Interviewer: How does a small protein grip a site made mostly of nonpolar helix surface, with arginines along one edge? The target is a death-on-curing family toxin from a type II toxin-antitoxin system of Micromonospora endophytica.

Its sequence is: MAKVRDAGILVAAATRPHAHLVGRAVYPTALDKAAALLHGLMMWRPLDLWNAGLAWAAMRVFLSRSGLTFSMPAKERMALTDALTSGEVNSVEELAVRLSPYLEMSS

The starting 88-residue minibinder is: MSEKLKKKLEKFFEKNPDISEKSRKKIEKIAEKLEKVGKIFEKYYGGNLSDEVEDTLVAIAQIVFLRQVLGMPLEEAIDRVTKMERDQ

Predicted structure:
């Protein structure tokens, strides 16, 4: 079972989507917030293992609760994970762009 | 464990009655660890965690538990956790 490696990082990752700067939301859309959550959990590694699995699962729960369906196939999720960990994708904004083709409104 | 977190866990267990008492205790331990982490973070924000942050932390604990302790297929775990938050 995965264990918490750094509890402060875990809270930071959970807080990130809701950040405000000078009274403005840093991540204004549900997609932007989901990307911020995914990026933080994956890259900051709050657990000793399974950070990528958790990151994708938590992001998917967040999107679903926001009324969006996410349909990215596993092979593409693996490739995007590699791009994030290699530094090829290095911003939440670019990550959100990469995720956007796989989103649709629910119902 | 705070009363707020305790109430959220009680709602989760009410909607998932097939979870054994032993498993409920494991979920509570995971959630308690996450809550202690949140108190550290509160110092940097000058107050209590927002409802949104707490909901995200509870969802994380639920995902980890359903997937890694109960062996629930990931797609089913995501769906179940998603539905537990609709009343907010």
């Amino acid at each position: 079972m995965a264990k918490v490696r750094d509890a402060g990082i875990l809270v930071a990752a959970a807080t990130r989507p809701h950040a405000h700067l000078v009274g403005r939301a840093v991540y204004p859309t549900a997609l932007d917030k989901a990307a911020a959550l995914l990026h933080g959990l994956m890259m900051w590694r709050p657990l000793d293992l399974w950070n990528a699995g958790l990151a994708w699962a938590a992001m998917r729960v967040f999107l679903s609760r926001s009324g969006l369906t996410f349909s990215m196939p596993a092979k593409e999720r693996m490739a995007l994970t590699d791009a994030l960990t290699s530094g090829e994708v290095n911003s939440v904004e670019e990550l959100a762009v990469r995720l956007s083709p796989y989103l649709e409104m629910s119902s | 464990m705070s009363e707020k977190l305790k109430k959220k866990l009680e709602k989760f267990f009410e909607k998932n009655p097939d979870i054994s008492e032993k498993s409920r205790k494991k979920i509570e331990k995971i959630a308690e660890k996450l809550e202690k982490v949140g108190k550290i973070f509160e110092k940097y924000y000058g107050g209590n965690l927002s409802d949104e942050v707490e909901d995200t932390l509870v969802a994380i604990a639920q995902i980890v538990f359903l997937r890694q302790v109960l062996g629930m297929p990931l797609e089913e775990a995501i769906d179940r956790v998603t539905k537990m938050e609709r009343d907010q």

Designer: It has to fit the hydrophobic surface without burying unpaired charges. All structures and binding effects here come from computational prediction, not laboratory measurement.

Interviewer: Take F41Y+V53L+I60V. Binder F41 in helix 2 touches target V11 and T15. In binder helix 3, V53 meets target A14 and T15, and I60 meets target L10, L41 and L54.

Designer: It underperforms the start by a wide margin in silico. No reliable complex emerges, and the mutations cannot be blamed separately.

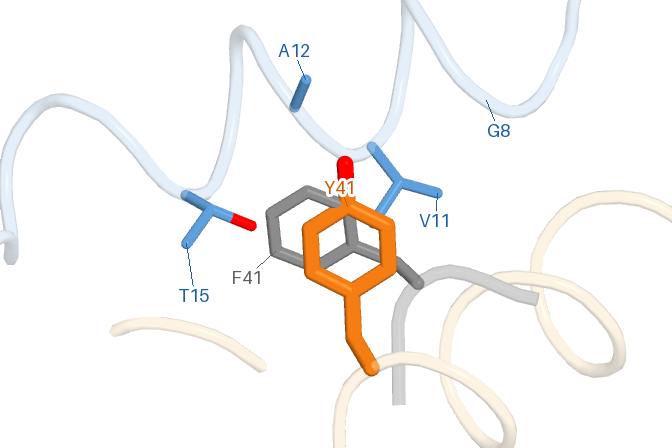
F41Y near target V11 and T15, with the old side chain gray, the new one orange and target residues blue. The close-ups each come from a single predicted structure, whose polar contacts are dashed; the text goes by what most predictions agree on, which may be fewer bonds.

Interviewer: And V37I+F41L+E52Q+V81L? Besides F41, that changes binder V37, against target A7 and V11; E52, against target H18; and V81, against target V61.

Designer: This also underperforms in silico, with no dependable pose. Reshaping several nonpolar contacts together may spoil the fit.

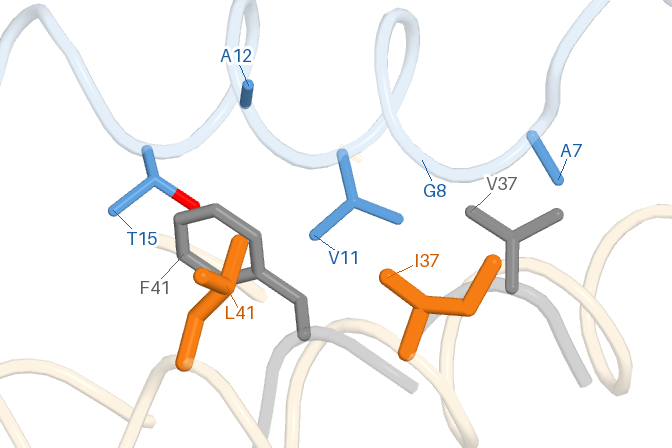
V37I and F41L beside target A7, V11 and T15.

Interviewer: What about V81D alone? This helix 4 valine covers target V61, and its backbone hydrogen-bonds to target R65.

Designer: It underperforms badly in silico, and its placement is uncertain. Putting a carboxylate against valine probably costs more in lost hydration than the nearby arginine repays.

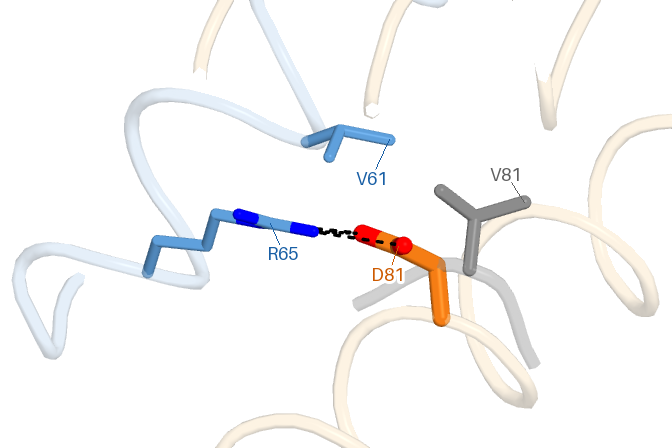
V81D beside target V61 and R65.

Interviewer: In F41Q+E75P+E85Y, binder F41 lies on target V11 and T15, while E75 and E85 form salt bridges with target R60 and R65, respectively.

Designer: In silico it underperforms heavily, without a credible pose. Losing the ring, removing the charges or putting proline in helix 4 could each contribute.

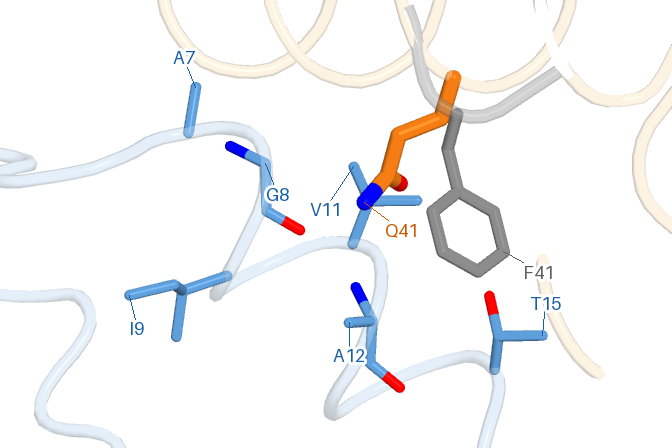
F41Q, overlaid on the earlier pose, near target V11 and T15.

Interviewer: How about L57R? That binder leucine in helix 3 rests on target L10, V11 and A14.

Designer: Arginine underperforms in silico, leaving no trustworthy complex. Those nonpolar neighbours presumably offer its charge no partner.

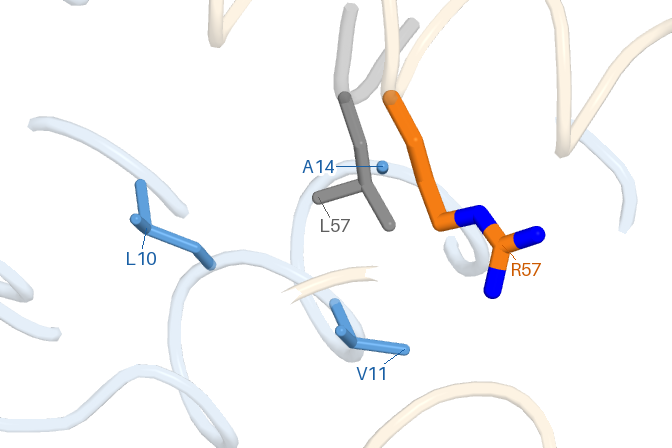
L57R beside target L10, V11 and A14.

Interviewer: Consider K33Q+V37A in helix 2. Binder K33 has no steady contact, and V37 touches target A7 and V11.

Designer: The pair outperforms the start in silico and becomes the current lead. Q33 reaches target V4, while A37 keeps the valine's partners. A smaller side chain may let the helices nestle together, though either mutation could be responsible.

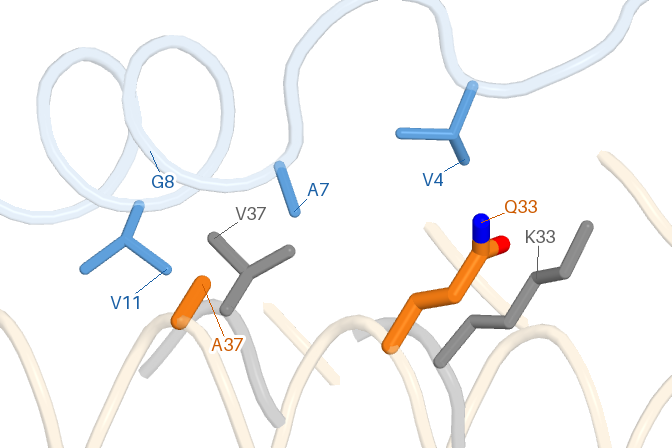
V37A and K33Q with target V4, A7 and V11.

Interviewer: Now K26R+L49G+T56K+Q68L. Binder K26 touches target M1, loop residue L49 grazes target V11 and T15, and T56 meets target A14 and L37. Binder Q68 lies against target A2 and W50, hydrogen-bonding to the A2 backbone.

Designer: It greatly underperforms the current lead in silico, with no convincing pose. Lysine facing a nonpolar patch is one untested suspect.

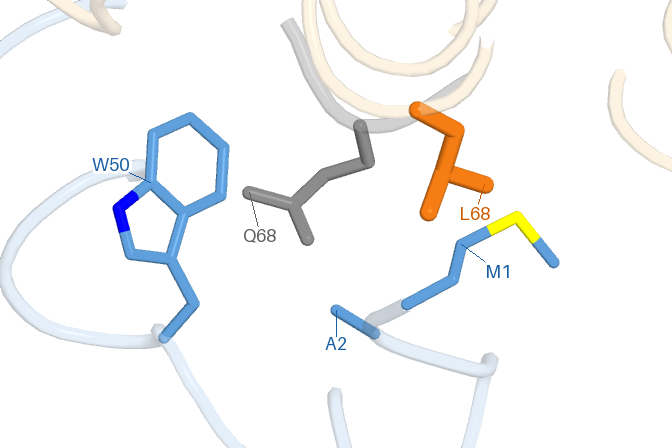
Q68L, overlaid on the earlier pose, near target M1, A2 and W50.

Interviewer: What of I27F+E52D+T82S? Binder I27 has no lasting target contact, E52 touches target H18, and T82 touches target S64.

Designer: This outperforms in silico, so all three carry forward. D52 stays on target H18, S82 only brushes target V61, S64 and R65, and F27 gains no partner. The contacts don't explain the improvement.

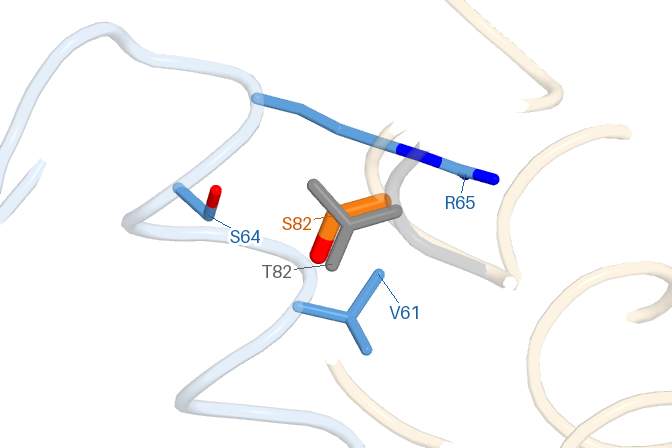
T82S near target V61, S64 and R65.

Interviewer: And V64I? The binder's helix 3 valine just skims target W50 and L54.

Designer: Isoleucine outperforms it in silico and joins the current lead. It settles onto target L54, its extra carbon probably filling a gap. Binder D52, V53 and T56 also gain contacts with target H18, although contacts with target M1, V4 and L10 loosen.

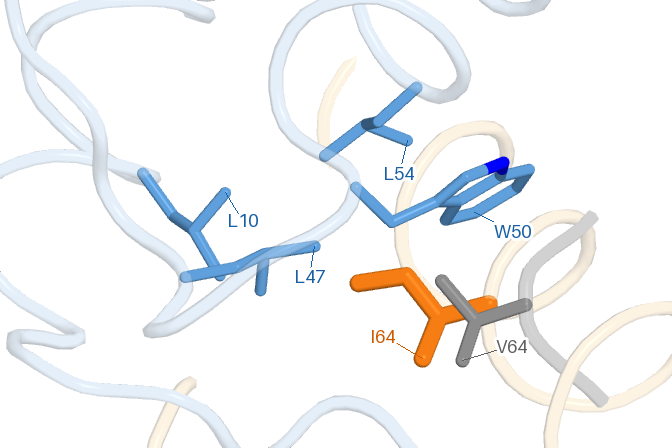
V64I among target L10, L47, W50 and L54.

Interviewer: Does R86S matter? That binder arginine in helix 4 has no regular target partner.

Designer: The design ties in silico and isn't kept. Serine finds no partner either, suggesting this position contributes little.

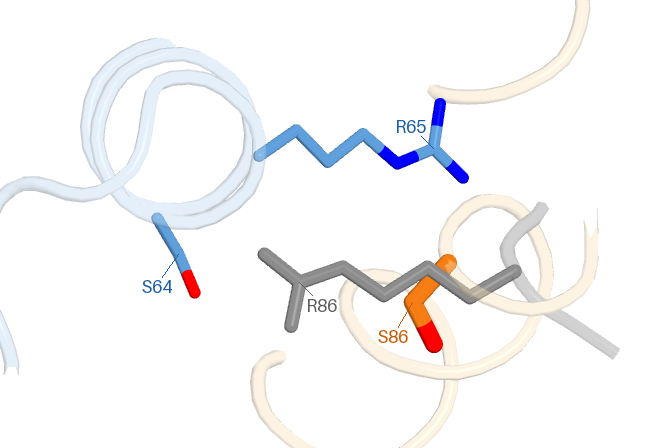
R86S near target S64 and R65.

Interviewer: Q68G removes the binder side chain that touches target A2 and W50 and hydrogen-bonds to the A2 backbone. What follows?

Designer: Performance in silico is about unchanged, so glutamine stays. Glycine only grazes target M1, while binder L34 and I64 pick up target A7 and L10, respectively. The hydrogen bond appears dispensable.

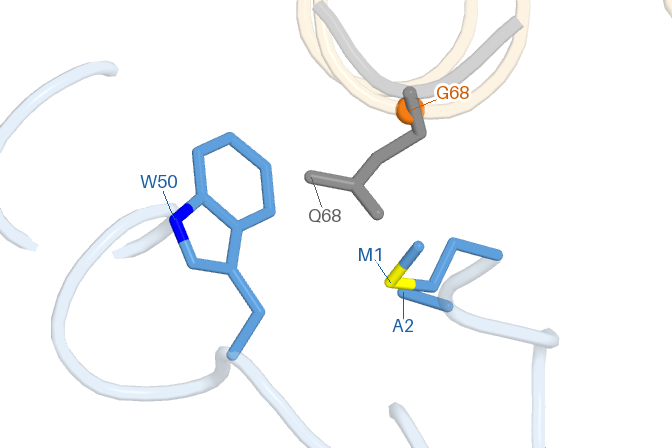
Q68G beside target M1, A2 and W50.

Interviewer: Take E54F+T56I+R67K+A77I. Binder T56 touches target A14 and L37 and hydrogen-bonds to H18. Binder R67 lies on target W50, while E54 and A77 have no steady target contacts.

Designer: Together they outperform in silico, giving a new current lead. I56 gives up the hydrogen bond but covers target A14, P17, L37 and F62. Binder K67 keeps target W50, and F54 and I77 stay off the interface. Filling that hydrophobic patch is a plausible explanation, but T56I isn't tested alone.

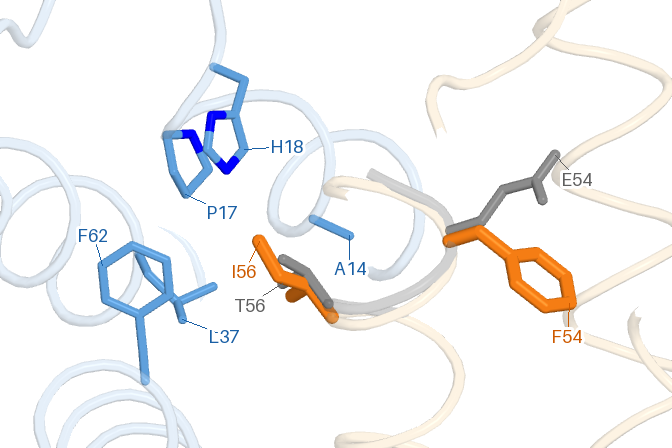
T56I and E54F with target A14, P17, H18, L37 and F62.

Interviewer: What about L57F? The binder leucine now contacts target V11 and A14.

Designer: That underperforms the current lead in silico. The ring makes only glancing contact with target L10 and A14, and binder V53 loses target A14. As with arginine, the larger side chain seems a poor fit.

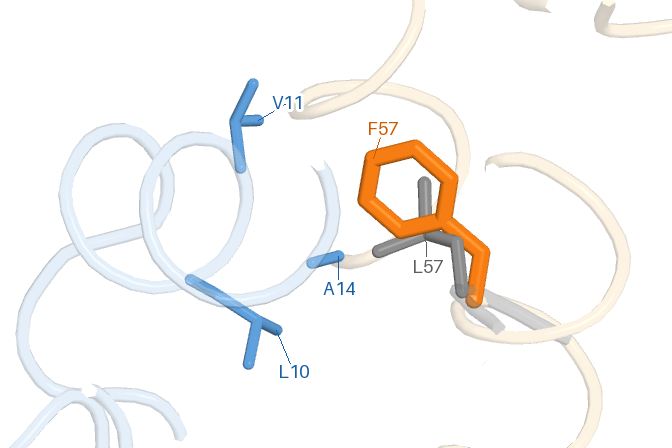
L57F beside target L10, V11 and A14.

Interviewer: And V53L by itself, where binder valine touches target A14, T15 and H18?

Designer: In silico, leucine underperforms. It loses target H18, and binder I56 loses target L37. The longer side chain may push this part of helix 3 away.

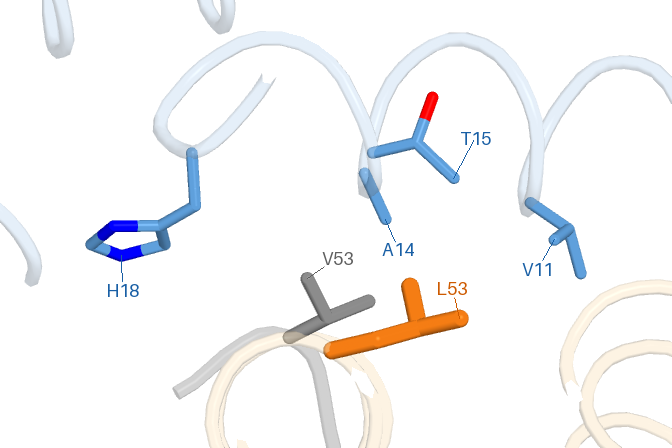
V53L among target V11, A14, T15 and H18.

Interviewer: How does I64T fare, replacing the binder isoleucine on target L54?

Designer: It underperforms in silico. Threonine hardly reaches target W50 and L54, much like the original valine, so nonpolar reach probably matters here.

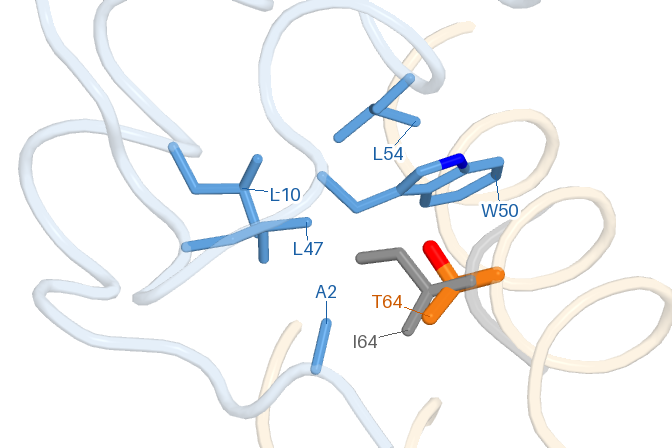
I64T near target L10, W50 and L54.

Interviewer: Consider K26E+E75N. Binder K26 now has no steady contact, and E75 forms a salt bridge with target R60.

Designer: It draws level in silico and isn't adopted. N75 hydrogen-bonds to target R60, E26 finds no partner, and binder I60 loses target L54. A neutral polar partner may suffice for that arginine.

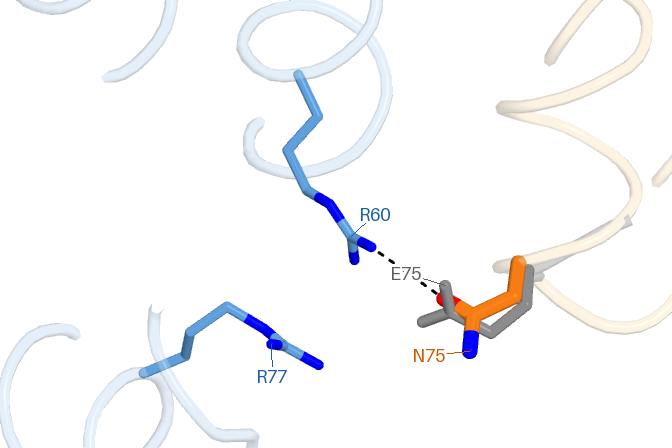
E75N near target R60 and R77.

Interviewer: What about F41Y alone, on the binder ring covering target V11 and T15?

Designer: It matches the current lead in silico, so phenylalanine stays. Tyrosine keeps both contacts and hydrogen-bonds to target T15, perhaps just repaying the water its hydroxyl loses.

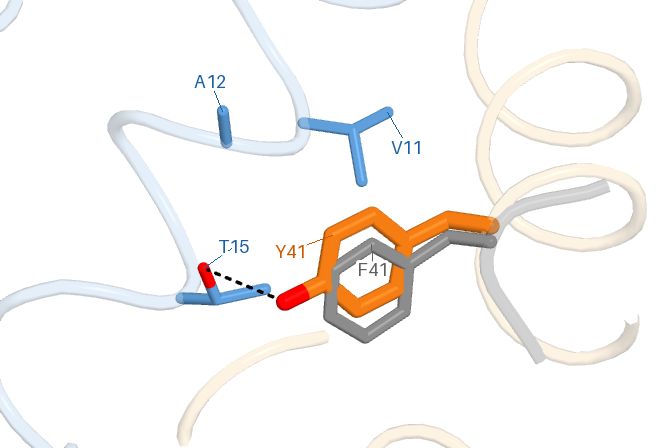
F41Y beside target V11, A12 and T15.

Interviewer: And L34Y? This binder leucine in helix 2 touches target A7 and L10.

Designer: Tyrosine underperforms in silico. It trades target A7 for V4, which binder Q33 loses, suggesting the ring crowds its neighbour.

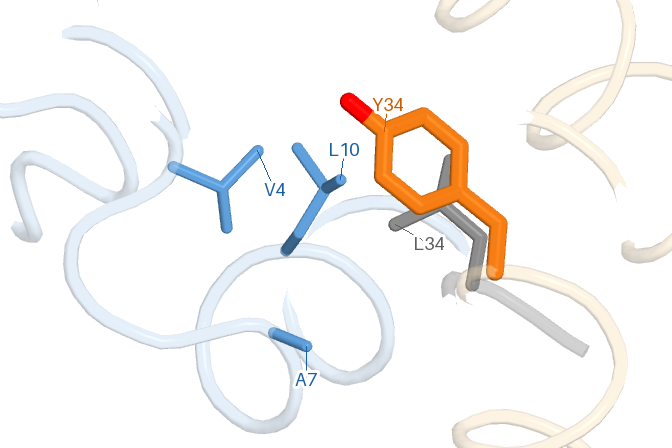
L34Y near target V4, A7 and L10.

Interviewer: What does L5M do? Binder L5, in helix 1, has no steady target contact.

Designer: It outperforms the current lead in silico and is kept. Methionine has no target partner either, and binder I60 loses target L54, so the contacts leave this gain unexplained.

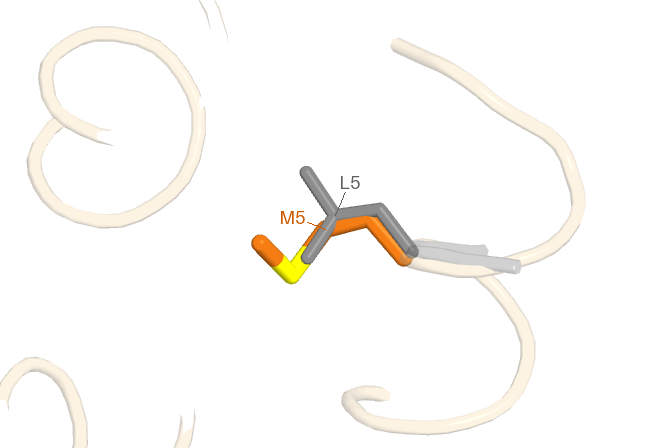
L5M, with no target residue close enough to draw.

Interviewer: Which design is best overall?

Designer: That one, combining L5M+I27F+K33Q+V37A+E52D+E54F+T56I+V64I+R67K+A77I+T82S. It far outperforms the start in silico, with a confidently predicted interface.

Its sequence is: MSEKMKKKLEKFFEKNPDISEKSRKKFEKIAEQLEKAGKIFEKYYGGNLSDDVFDILVAIAQIIFLKQVLGMPLEEIIDRVSKMERDQ

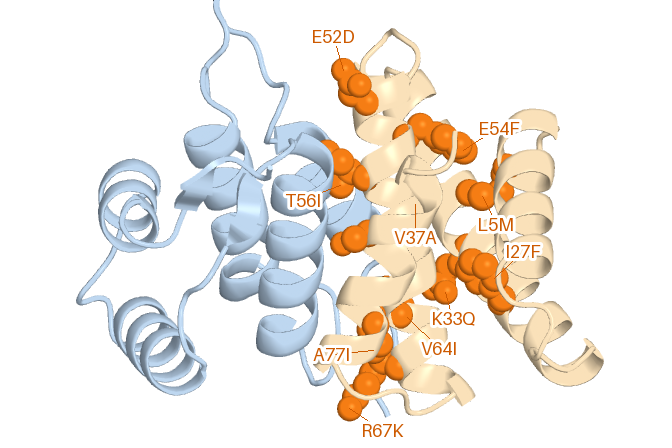
The final complex, with the target pale blue, the binder pale orange and side chains that differ from the start as orange spheres.

Interviewer: So what does this target want?

Designer: The predictions favor closely fitted aliphatic side chains along binder helix 3: V53 on target A14, T15 and H18, L57 on target V11 and A14, and isoleucine at binder position 64, facing target L54. Binder I60 and I63 extend that surface toward target L41 and W50. Binder I56 and A37 look suitable too, though both arrive with other mutations.

In helix 2, the predictions favor binder L34 against target L10, and accept phenylalanine or tyrosine at binder position 41. In helix 4, they favor nonpolar V81 over target V61, while binder position 75 seems to need no more than a polar partner for target R60.

They disfavor charge at binder positions 57 and 81, extra bulk at 34, 53 and 57, and a shorter side chain at 64. Here, hydrophobic side chains of matching size appear to count for more than added hydrogen bonds.